An acidic surface with greasy patches in it poses a double problem: a binder must cover the hydrophobic groups without burying a carboxylate that has no partner. This site, on a bacterial DUF433 domain-containing protein, set aspartates and glutamates among aliphatic side chains and a tyrosine, with an arginine in a neighbouring loop.

Target sequence: MTLLDRITVNPLQCGGRPCIRGMRIRVSDVLDLLGAGVEVDEILSDYPDLEREDIHAALLWASRYVNHPRLSA

Starting antibody Fv: VH: QVQLVQSGAEVKKPGSSVKVSCKASGGYFTLFPIHWVRQAPGQGLEWIGRILPLDDAANYNQKFKGRATITADKSTSTAYMELSSLRSEDTAVYYCARRSYSRSGILSYWGQGTLVTVSS VL: QIQLTQSPSSLSASVGDRVTITCSASSSVDNIYWYQQKPGKAPKAWIYYTSNLASGVPSRFSGSGSGTDYTLTISSLQPEDFATYYCQQKNGYILTFGGGTKVEIK

Every structure here was modelled, and every statement about binding is a prediction drawn from the modelled interface, not a measurement. Residues are numbered sequentially along each chain, not by an antibody scheme. Antibody residues are marked heavy or light, and all others belong to the target. Each round was compared with the working design, the best one so far, which at first was the starting Fv.

Round 1 made the substitution heavy S102R in CDR-H3, and computed binding went down. The serine had grazed A36 and G37, and the arginine only grazed G37 and E42, forming no salt bridge. Nearby, heavy R99 lost its packing on V38, while heavy S104 and light K90 gained hydrogen bonds. These mixed changes offered no clear cause.

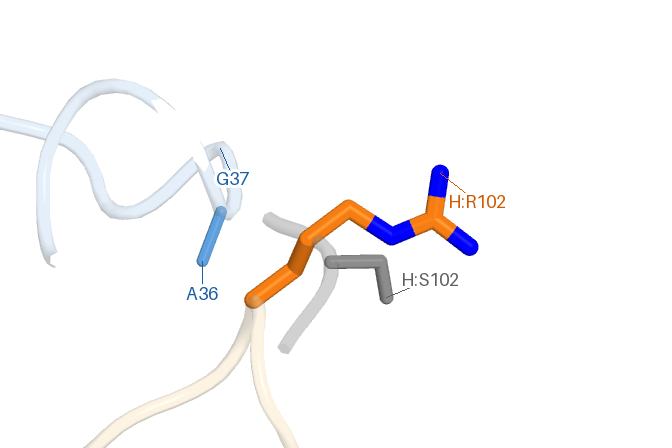
Heavy S102R near A36 and G37, with the old side chain in gray, the new one in orange and target residues in blue. These views use one predicted model apiece and draw its polar contacts as dashes; the description keeps to bonds found in a majority of the models.

In round 2, heavy Y101F in CDR-H3 was predicted to be deleterious. Removing the hydroxyl left the ring resting on A36 as before. Heavy R99 again left V38, this time gaining a salt bridge with D46, and the contacts did not account for the decline.

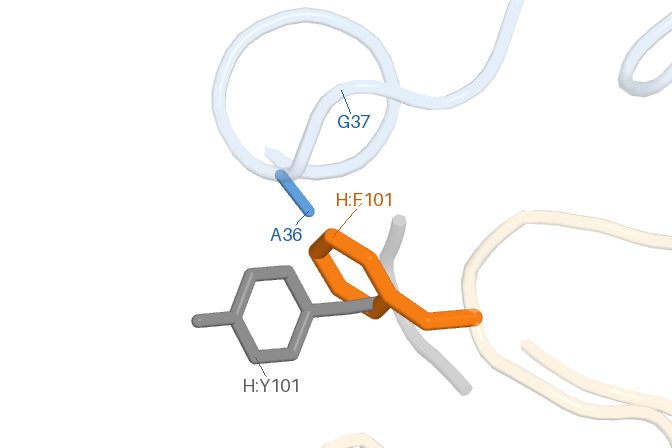
Heavy Y101F beside target A36 and G37.

Heavy G105R, in the same loop, was predicted in round 3 to destabilize the complex. Where glycine had only brushed E42, arginine formed a salt bridge with it and hydrogen bonded to S45 and the backbone of D41. Among other shifts, however, light K90 lost its salt bridge with D46. The added cation may have disturbed existing charge pairs at a cost greater than its own contribution.

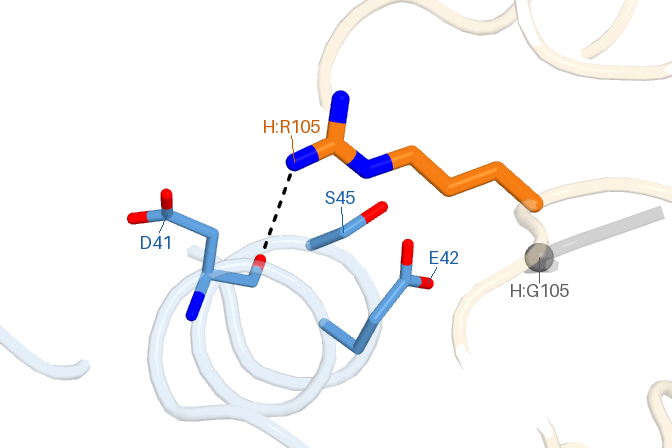
Heavy G105R with target D41, E42 and S45, the old binder laid onto the new pose.

Round 4 tried heavy L54F in CDR-H2, and the modelled interface deteriorated. Leucine had nestled against I25, D29 and Y47. The variant could not be placed reliably on the target, so its contacts were unknown, but a rigid ring plausibly fitted this spot less well than a branched aliphatic group.

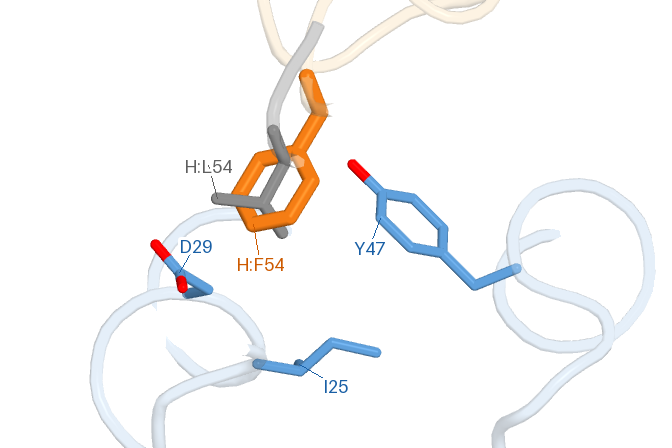
Heavy L54F with target I25, D29 and Y47.

With heavy P33M in CDR-H1, round 5 sent computed binding sharply down. Proline had lain against D46, and the methionine variant gave no trustworthy pose. Proline is compact and restrains the backbone, and a long, flexible replacement gives up both properties.

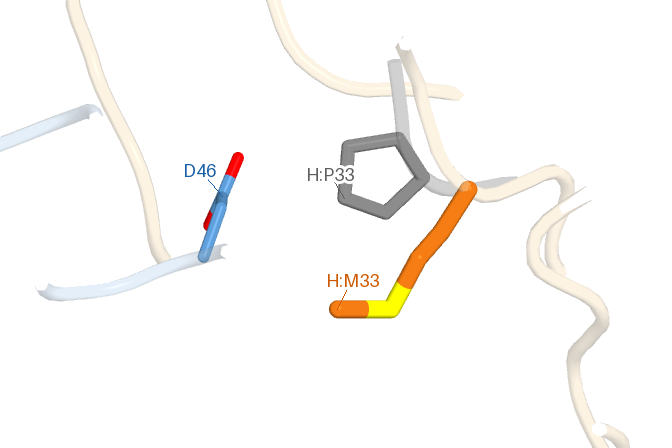
Heavy P33M next to target D46.

Round 6 combined heavy L52Y in CDR-H2 with heavy S102R, a pair predicted to be strongly deleterious. The leucine had packed against Y47 and the serine had skimmed A36 and G37, but the new binding mode was uncertain. Crowding by the tyrosine was one possibility, although that substitution was never tested alone.

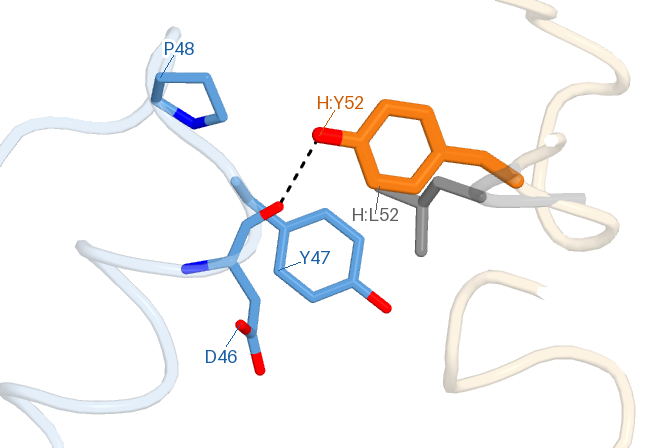
Heavy L52Y with target D46, Y47 and P48.

Heavy Y28P in CDR-H1, the substitution of round 7, was predicted to be neutral. Tyrosine had leaned on A36, whereas proline made no lasting contact, which suggested that this packing was worth little. The working design kept its tyrosine.

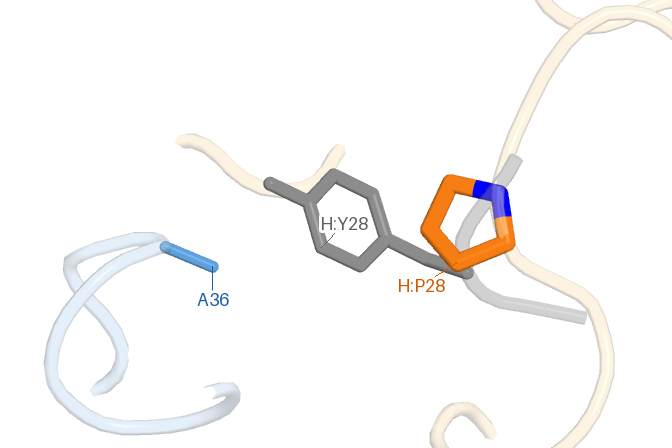
Heavy Y28P near target A36.

In round 8, heavy T30I and heavy P33H entered CDR-H1 together, and the modelled interface deteriorated severely. The threonine had made glancing contact with Y47 and the proline had sat on D46; neither replacement could be located with confidence. Proline's removal was a reasonable suspect after round 5, but the isoleucine could have contributed.

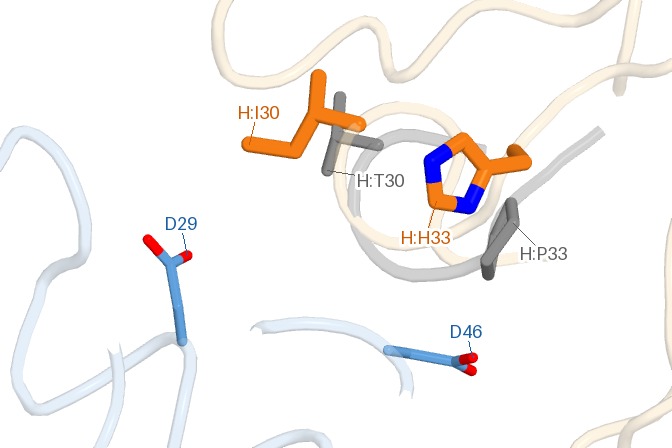
Heavy T30I and heavy P33H with target D29 and D46.

Round 9 brought heavy D56Y to CDR-H2 and left computed binding about level. The aspartate's salt bridge with R24 disappeared, and tyrosine found no steady partner. A salt bridge can repay little more than the cost of stripping water from its charges, as may have been the case here. The substitution was not kept.

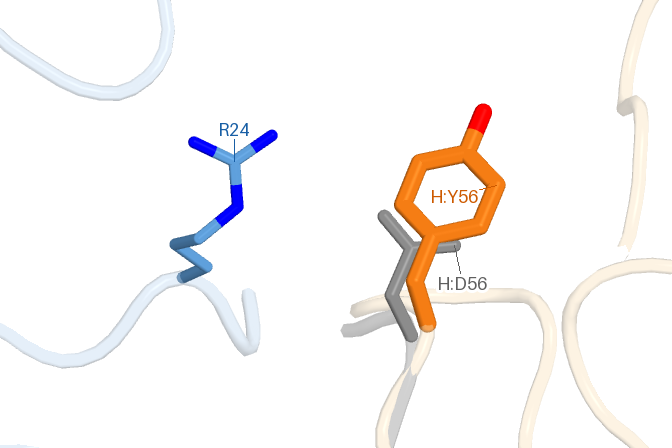
Heavy D56Y near target R24.

Round 10 paired heavy L31H in CDR-H1 with light Y93F in CDR-L3, and together they were predicted to destabilize the complex greatly. Heavy L31 had packed against D29, D32 and L33, with a backbone hydrogen bond to Y47, and light Y93 had covered P48. No dependable pose emerged. Polar histidine may have suited the leucine's place poorly, though the two effects could not be separated.

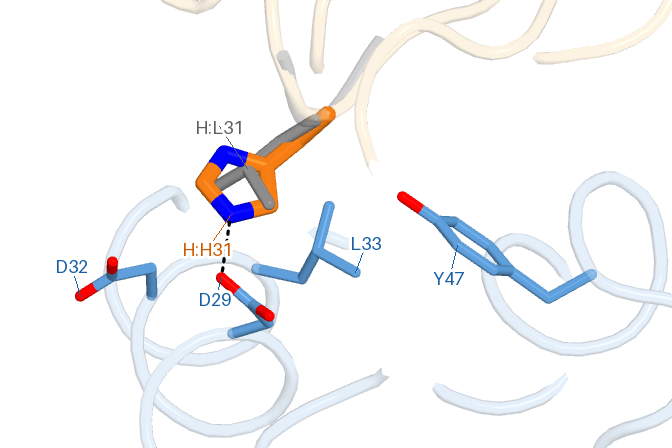
Heavy L31H with target D29, D32, L33 and Y47.

Round 11 made the substitution heavy S104G in CDR-H3, and computed binding went up. Serine had held no steady contact, and glycine merely brushed E42. Elsewhere, light Y49 gained a hydrogen bond to E39, and heavy R99 traded packing on V38 for a salt bridge with D46. That trade had also occurred in rounds 2 and 3, so it could not explain the gain alone. Glycine may have let the loop settle more comfortably against the acidic residues. It entered the working design.

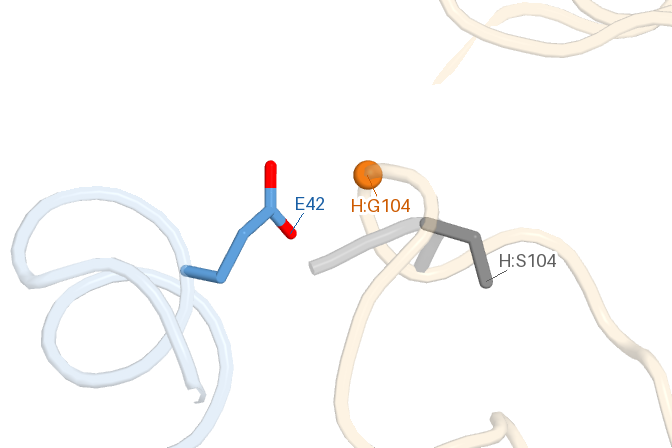
Heavy S104G near target E42.

On this background, round 12 repeated heavy S102R, which was now predicted to be beneficial and was kept. Serine had only skimmed G37, while arginine packed against it, still without a salt bridge. A target glycine leaves backbone exposed for a long side chain to lie on. Since only heavy S104G distinguished this round from round 1, the arginine's value evidently depended on that neighbour.

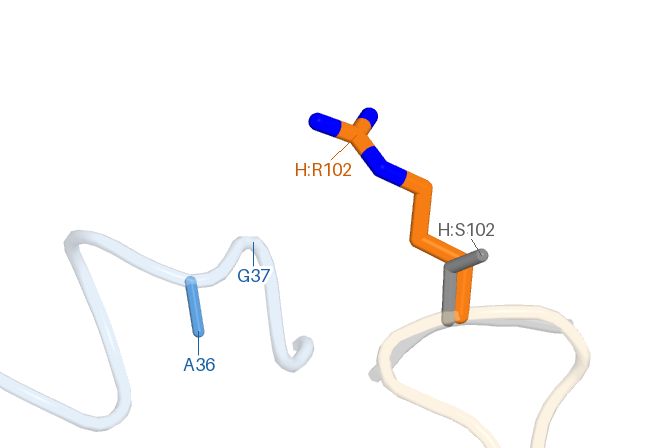
Heavy S102R beside target A36 and G37.

Light A54E in CDR-L2 made no appreciable difference to computed binding in round 13. Neither alanine nor glutamate engaged the target, and although heavy R99 lost its salt bridge with E42, no net penalty appeared. Alanine stayed.

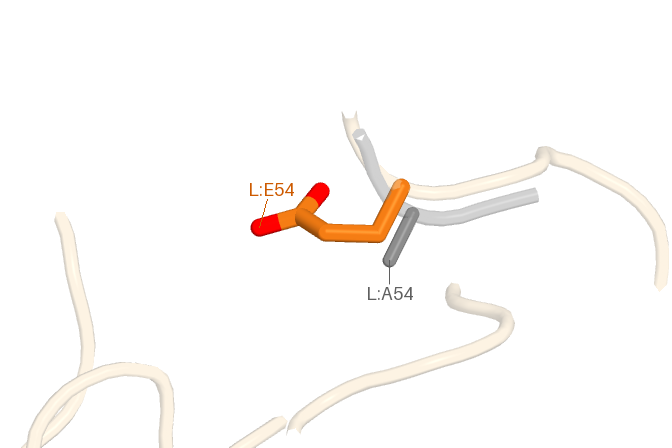
Light A54E, with no target residue close enough to be drawn.

Round 14 tested light Y93A in CDR-L3, which was predicted to destabilize the complex. The tyrosine had packed on P48, whereas alanine managed only a faint touch on S45. Aromatic rings sit well against proline rings, and losing that pairing was the likely cost.

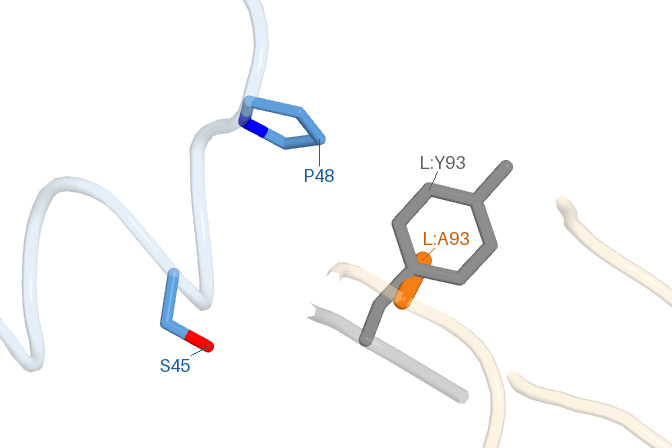
Light Y93A with target S45 and P48.

In round 15, heavy R99I in CDR-H3 drove computed binding far down. In the working design, this arginine formed salt bridges with E39, E42 and D46; isoleucine scarcely reached D46. Heavy F32 also came off L33, and light Y49 lost its hydrogen bond to E42. A short hydrocarbon cannot compensate clustered carboxylates, and the disruption appeared to spread.

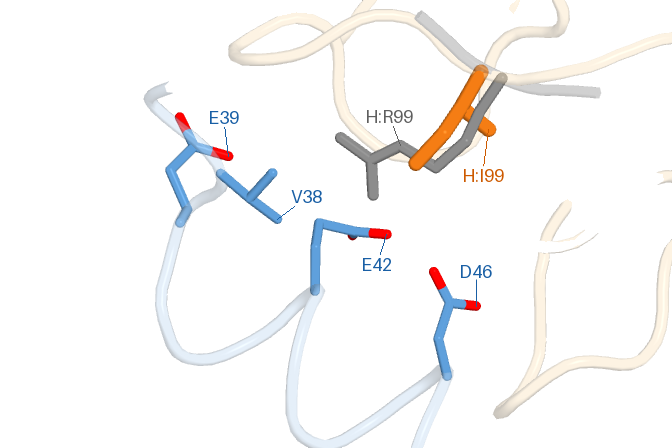
Heavy R99I with target V38, E39, E42 and D46.

Round 16 joined heavy R50S in CDR-H2 to heavy R99Y, and the result was predicted to be highly deleterious. Heavy R50 had donated a hydrogen bond to the backbone of D46, and heavy R99 had paired with the acidic cluster. The variant's pose was unresolved, but removing two cations from this acidic face was a plausible cause.

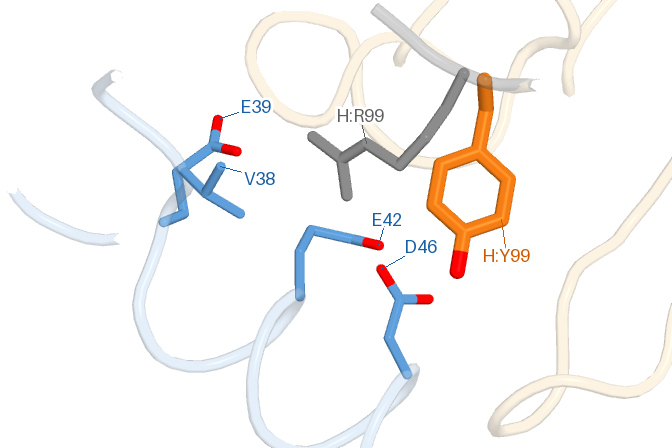
Heavy R99Y laid onto the earlier design's pose, with target V38, E39, E42 and D46.

In round 17, heavy D55K in CDR-H2 came with heavy Y101P in CDR-H3, and the modelled interface improved. The aspartate had hardly touched R24, whereas lysine lay along I25 and Y47 and formed a salt bridge with D49. A hydrocarbon stem with a charged tip seemed well matched to that mixed patch. Proline preserved the tyrosine's packing on A36 and may have stiffened the loop. The salt bridges from heavy D56 to R24 and from heavy R99 to E42 were lost. Both substitutions were carried forward, and neither could be credited separately.

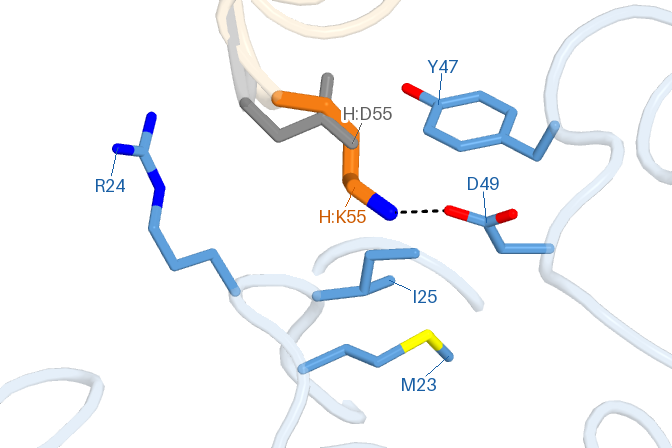
Heavy D55K with target M23, R24, I25, Y47 and D49.

Heavy D56G in CDR-H2 was predicted to be neutral in round 18. The aspartate by then only grazed R24, and glycine made no stable contact, while heavy K55 slipped off Y47. As in round 9, the position seemed to matter little, and the working design was unchanged.

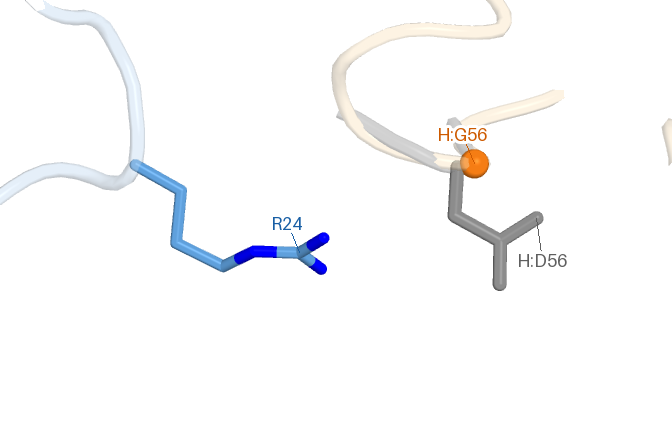
Heavy D56G near target R24.

The best design overall carried heavy D55K, Y101P, S102R and S104G. Its computed binding was far better than that of the starting Fv, and its interface was predicted with confidence.

Final design: VH: QVQLVQSGAEVKKPGSSVKVSCKASGGYFTLFPIHWVRQAPGQGLEWIGRILPLKDAANYNQKFKGRATITADKSTSTAYMELSSLRSEDTAVYYCARRSPRRGGILSYWGQGTLVTVSS VL: QIQLTQSPSSLSASVGDRVTITCSASSSVDNIYWYQQKPGKAPKAWIYYTSNLASGVPSRFSGSGSGTDYTLTISSLQPEDFATYYCQQKNGYILTFGGGTKVEIK

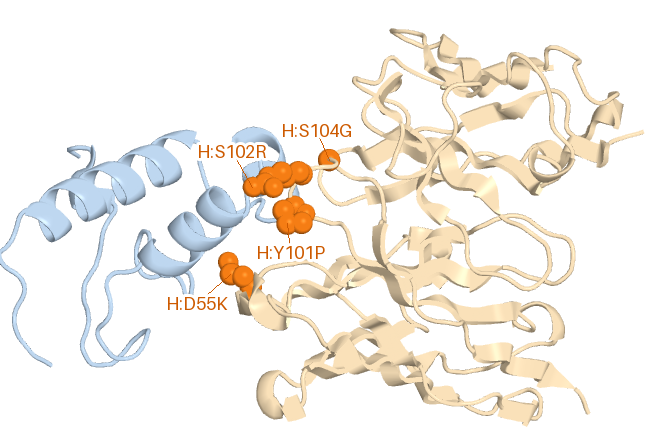
The whole final complex, with the target in pale blue, the binder in pale orange and side chains that differ from the start as orange spheres.

For this target, the predictions favored well-placed cations facing the acidic residues. The clearest case was arginine at heavy 99, by D46, accompanied by heavy R50 and by light K90, which paired with E42 and D46. Around them, the models favored close packing: leucine at heavy 54, proline at heavy 33, an aromatic ring at light 93 against P48 and, on the weaker evidence of paired substitutions, leucines at heavy 31 and 52. They also favored glycine at heavy 104, arginine at heavy 102 once that glycine was present, and lysine at heavy 55 together with proline at heavy 101. Heavy 28, heavy 56 and light 54 tolerated the changes tried. The predictions argued against removing the charge at heavy 99, enlarging the compact packing residues, and adding an arginine, as at heavy 105, simply because a carboxylate lay within reach.